User: The target is the AlpA family transcriptional regulator from Simplicispira suum.

Target sequence: MKSHPPEPPSRPITSFPPGALVRTSDICRDPRRGYAGILPIDRSTWHRWVKSGKAPAGRCLAGTSTRVWEIEVVRSLGTMQ

Starting nanobody, numbered sequentially along the chain: EVQLVESGGGLVQAGGSLRLSCAASGRTSSIYSIGWFRQAPGKERTFVARIIFSIDYTYYADSVKGRFTISRDNAKNTVYLQMNSLKPEDTAIYYCAALVGPSFSDEFDYWGQGTQVTVSS

Advisor: All structures and effects here are computed rather than measured, with each effect resting on how a structure prediction model scores the interface.

User: What does I55→G in the binder's CDR2 do?

Advisor: It is predicted to diminish binding sharply. I55 rests against V73 and S76 on a target helix, and with glycine the model finds no reliable pose. Removing the side chain probably costs a nonpolar contact that helps seat the loop.

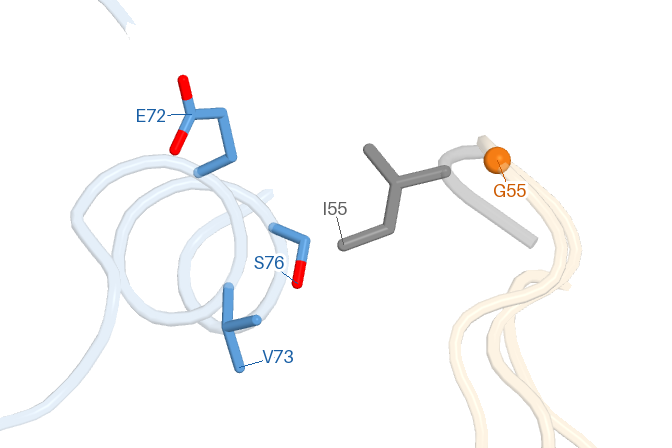
I55→G overlaid on the earlier pose near target E72, V73 and S76, with the old side chain gray, the new one orange and target residues blue. Throughout, dashed lines are the polar contacts of just the one model drawn; the discussion ignores those that don't recur across predictions.

User: What about G101→S in CDR3?

Advisor: This design ranks about level with the running best, which remains the starting sequence. G101 only grazes target T79, and serine makes no consistent contact. A small side chain seems to fit here without adding anything.

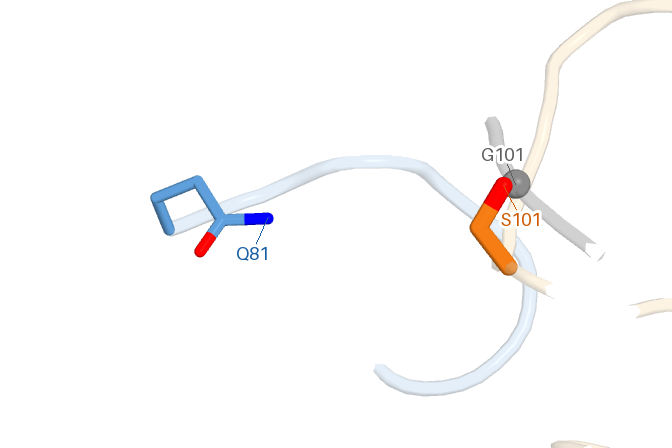
G101→S near target Q81.

User: And S105→Y, in the same loop?

Advisor: The calculation strongly disfavors it. S105 forms a backbone hydrogen bond with target K54, while the tyrosine design has no dependable placement. Tyrosine could in principle make the same bond, so its bulk may be crowding the loop out of position.

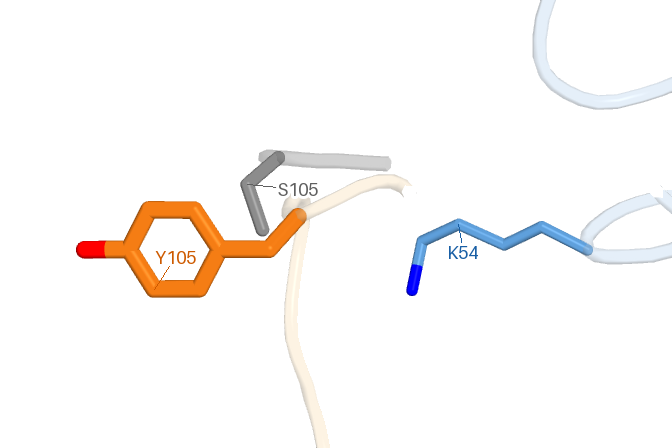
S105→Y near target K54.

User: How does Y32→R/Y57→H/P102→I fare?

Advisor: It is far inferior by the score. In CDR1, Y32 hydrogen-bonds to the backbone of target S76 and lies against S76 and T79. Y57 in CDR2 covers target P56 and V73, and P102 in CDR3 meets target T79 and M80. With all three changed, the pose becomes uncertain, and no single substitution can be blamed.

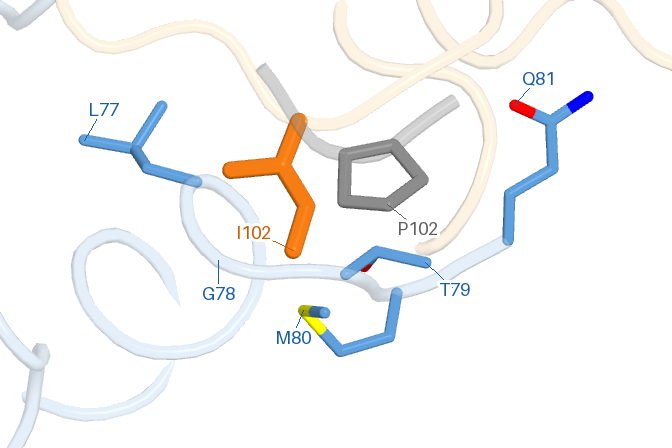
P102→I overlaid on the earlier pose, with target residues L77 to Q81.

User: What happens with R50→V in CDR2?

Advisor: Affinity is expected to drop steeply. R50 hydrogen-bonds to the backbone of target K54, and without it no convincing complex emerges. Valine is short and has no side-chain donor, so arginine's reach and polar tip probably matter.

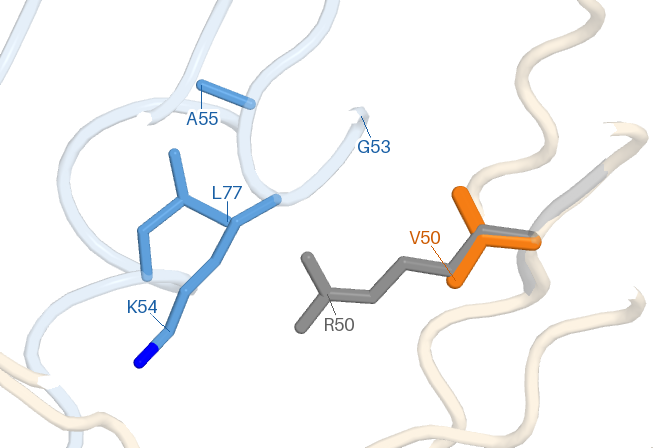
R50→V overlaid on the earlier pose, with target G53, K54, A55 and L77.

User: What if the substitution is I55→S?

Advisor: That ranks far lower than the running best. As with glycine, the model cannot place the binder reliably. Both results suggest that the patch at target V73 and S76 needs more nonpolar surface than a small residue offers.

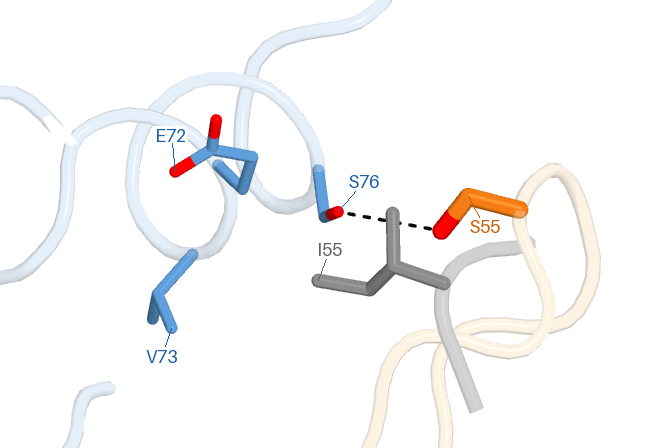
I55→S near target E72, V73 and S76.

User: How about G101→R?

Advisor: It is predicted to diminish binding greatly. Glycine's faint contact with target T79 gives way to an unsettled pose. Since serine is tolerated, arginine's size or charge is a likelier problem than the loss of glycine itself.

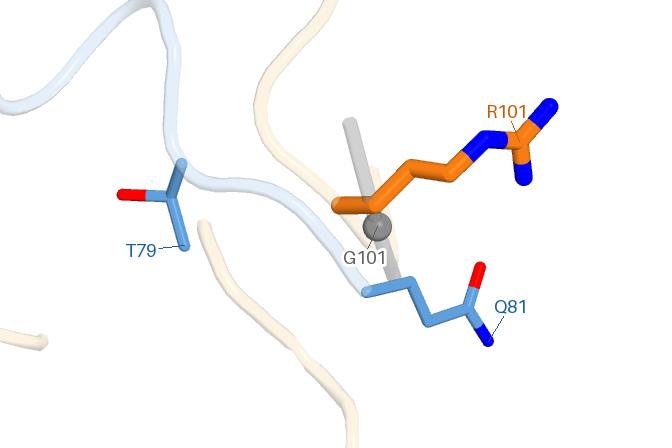
G101→R overlaid on the earlier pose, with target T79 and Q81.

User: What does S54→R in CDR2 do?

Advisor: It ranks higher and becomes the running best. Serine just brushes target S76, whereas arginine reaches E72, R75 and S76, all lightly. Attraction to the acidic E72 might help, but no salt bridge is modelled, and such faint contacts do not fully explain the gain.

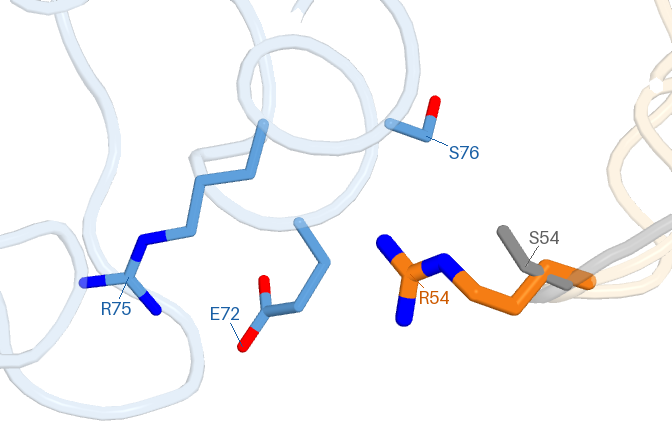
S54→R near target E72, R75 and S76.

User: With R54 carried forward in the binder, what about P102→G/S105→P/E107→D?

Advisor: This CDR3 design is heavily disfavored by the calculation. In the running best, P102 lies against target G78, T79 and M80, S105 has its backbone bond with target K54, and E107 skims that lysine. The new design has no trustworthy pose. Proline lacks a backbone NH and restricts loop shape, which could matter at 105, but the three effects cannot be separated.

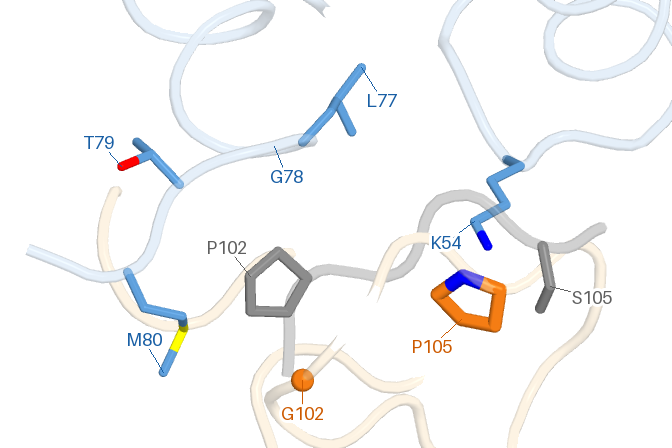
P102→G and S105→P overlaid on the earlier pose, with target K54 and L77 to M80.

User: And Y59→D/P102→T/S103→V?

Advisor: A large reduction in affinity is expected. Y59 in CDR2 hydrogen-bonds to the backbone of target G53 and K54 and covers G53, A55 and P56. P102 sits against target G78 to M80, and S103 makes a backbone bond with target K54. The model no longer docks the binder with confidence. Trading a broad ring for a short acid is one plausible cause among the three.

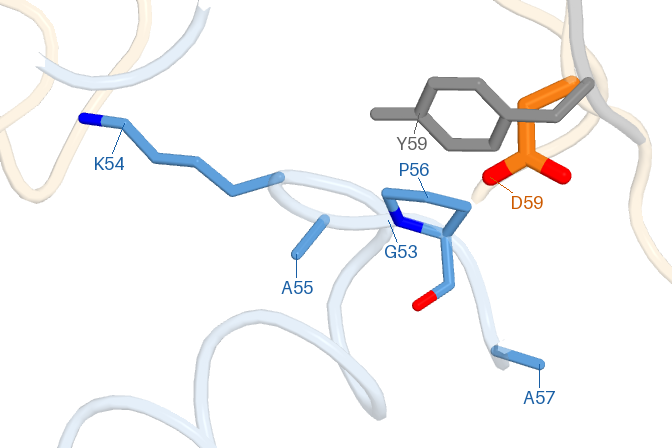
Y59→D overlaid on the earlier pose, with target residues G53 to A57.

User: What comes of R50→D/Y59→I/F104→I?

Advisor: By the score, it is much inferior. Neither new CDR2 side chain can donate the hydrogen bonds that R50 and Y59 make to the target backbone around K54. F104 in CDR3 also gives up the ring that nestles against target P40, W49 and G78. Any of these losses could account for the uncertain pose.

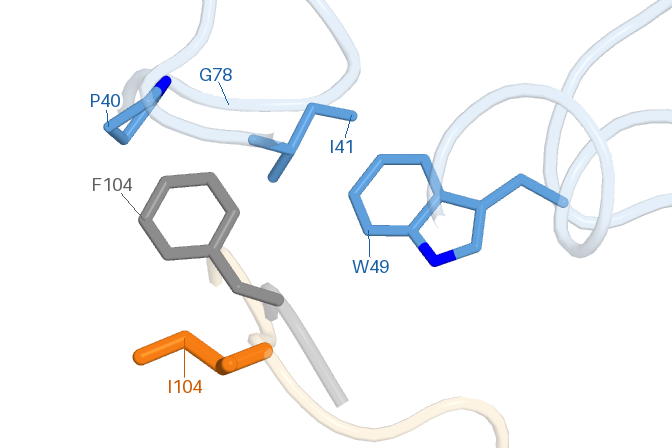
F104→I overlaid on the earlier pose, with target P40, I41, W49 and G78.

User: How does Y32→F/R50→Y/D106→W compare?

Advisor: It ranks far lower, with no well-defined complex. Phenylalanine lacks the hydroxyl of Y32, which bonds to the backbone of target S76, and the R50 link to target K54 is replaced too. D106 in CDR3 forms a salt bridge with target R48 and a hydrogen bond with W49, and tryptophan has no negative charge to offer. Their individual shares are unknown.

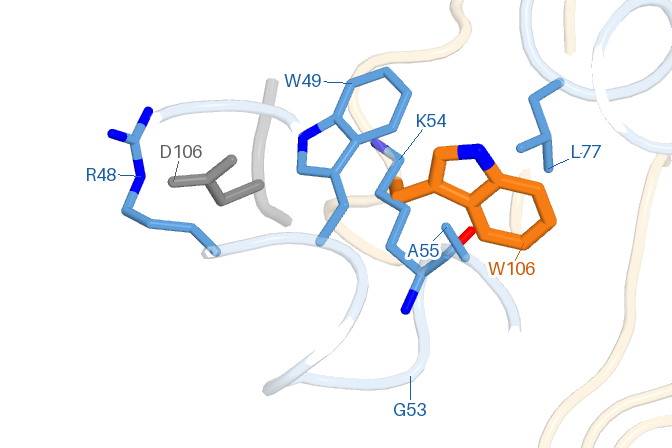
D106→W overlaid on the earlier pose, with target R48, W49, K54 and L77.

User: What about R50→W alone?

Advisor: The calculation disfavors it by a wide margin. The arginine that bonds to the backbone of target K54 is gone, and the pose is again unreliable. Tryptophan is large and has an NH donor, so neither feature seems sufficient without arginine's flexible reach and charged tip.

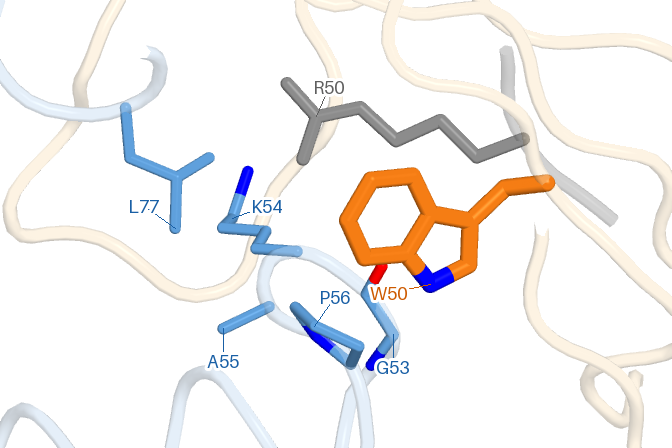
R50→W near target G53 to P56 and L77.

User: And R50→K/R54→N/G101→D?

Advisor: Binding is predicted to diminish markedly, and the binder cannot be placed with any certainty. Lysine keeps the charge of R50 but lacks the guanidinium group that suits the backbone of target K54. The design also alters R54, lightly touching target E72, R75 and S76, and G101, grazing target M80, so it is not a clean test of lysine.

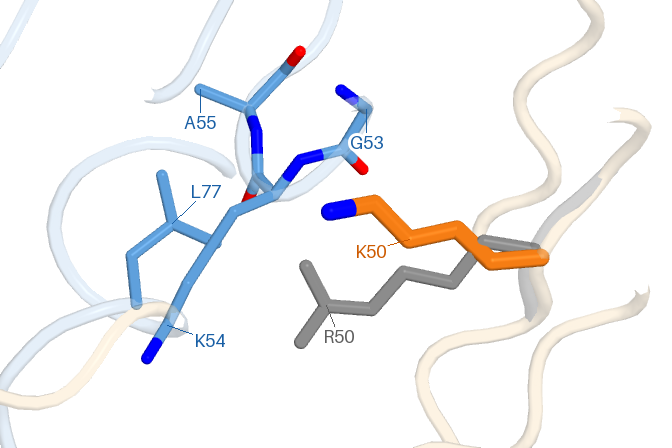
R50→K overlaid on the earlier pose, with target G53, K54, A55 and L77.

User: What does I52→N in CDR2 do?

Advisor: It is expected to reduce affinity severely. I52 has only slight contact with target S76 and L77, yet the asparagine design yields no credible pose. The contacts do not explain so large an effect, though isoleucine may support the loop's shape.

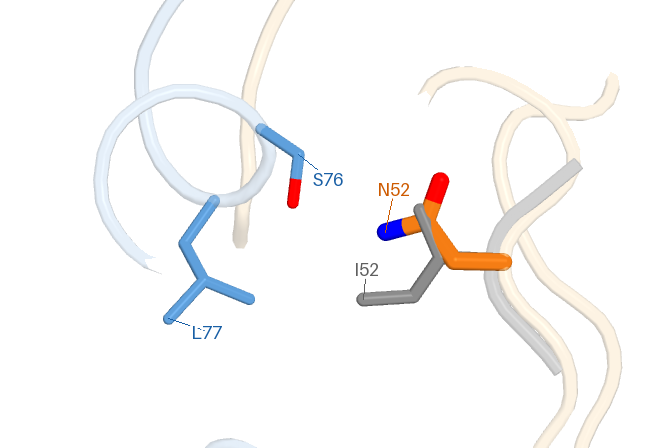
I52→N overlaid on the earlier pose, with target S76 and L77.

User: How about Y32→H/P102→G/F104→Y?

Advisor: It is far superior by the score and becomes the running best. H32 keeps the hydrogen bond to the backbone of target S76 and now leans on M80 instead of S76. G102 gives up the proline's packing, only grazing target M80. Y104 retains the contacts with target P40, W49 and G78, adds I41, and hydrogen-bonds to the G78 backbone. Binder R50 also gains packing against target K54.

The new hydroxyl at 104 is an appealing explanation, since it adds a polar bond while preserving the ring, but no design isolates it. P102→G also appears in an earlier, much lower-ranked combination, so its own effect is unclear.

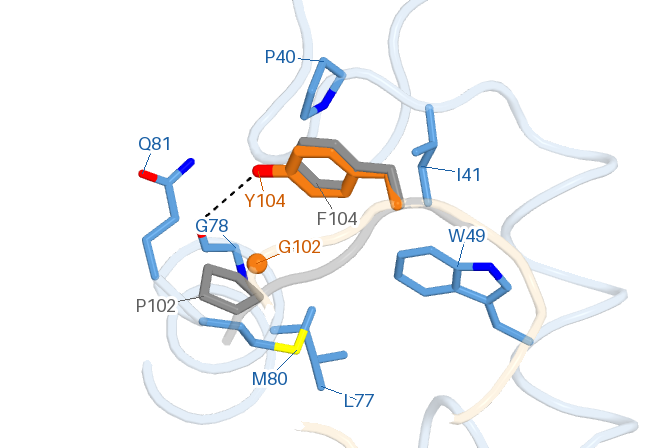
F104→Y and P102→G with target P40, I41, W49, G78 and M80.

User: On top of those substitutions, what does L99→V in CDR3 do?

Advisor: It is predicted to boost binding, and this design becomes the running best. Valine sits against target K54 just as leucine does, while binder H32 loses its contact with target M80. The contacts give no clear reason for the gain; the shorter, branched side chain may suit the base of the loop.

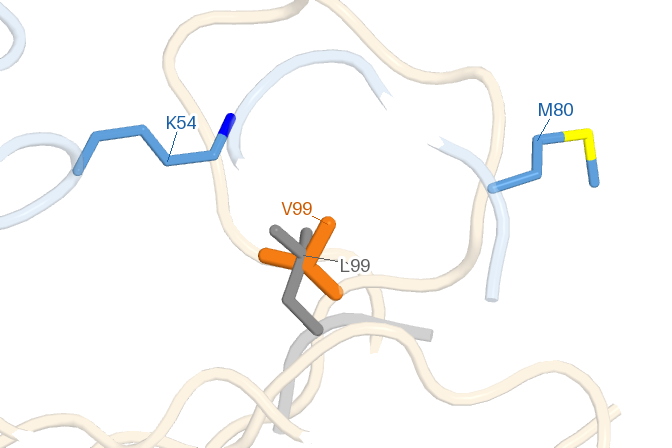
L99→V near target K54 and M80.

User: Which design is best overall, and what does this target want from a binder?

Advisor: The best carries Y32→H/S54→R/L99→V/P102→G/F104→Y. It ranks far higher than the start, and its interface is predicted with confidence.

Final sequence: EVQLVESGGGLVQAGGSLRLSCAASGRTSSIHSIGWFRQAPGKERTFVARIIFRIDYTYYADSVKGRFTISRDNAKNTVYLQMNSLKPEDTAIYYCAAVVGGSYSDEFDYWGQGTQVTVSS

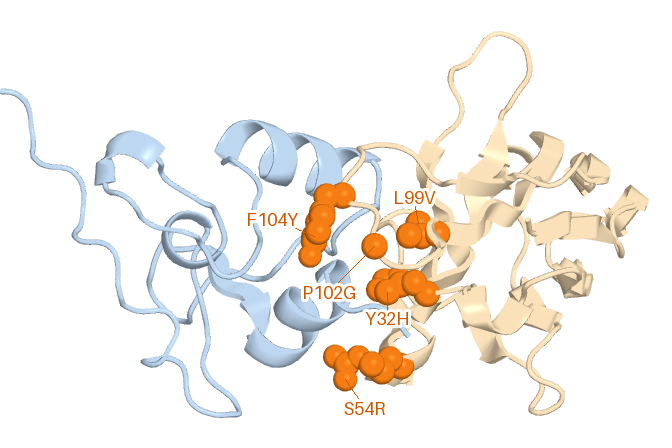
The whole final complex, with the target pale blue, the binder pale orange and side chains that differ from the start as orange spheres.

The predictions favor a binder that surrounds target K54 and its loop. Binder R50 and Y59 supply hydrogen bonds to that loop's backbone, S105 adds a backbone bond, V99 and F108 flank the lysine, and framework F47 rests on target S52 and G53. Next to this, they favor an aromatic ring at binder 104 against target P40, I41 and W49, with tyrosine also bonding to G78, and an acid at binder 106 facing target R48. Along the target helix bearing V73 and S76, they favor nonpolar I52 and I55, the ring of Y57, a hydrogen-bonding ring at 32 and arginine at 54, although that arginine makes no firm contact in the final model.

Single substitutions argue against replacing binder R50, shrinking I55, making I52 polar, or putting large side chains at 101 or 105. The preferences at binder 32, 57, 59, 104 and 106 are less certain, because they rest on modelled contacts and combined substitutions.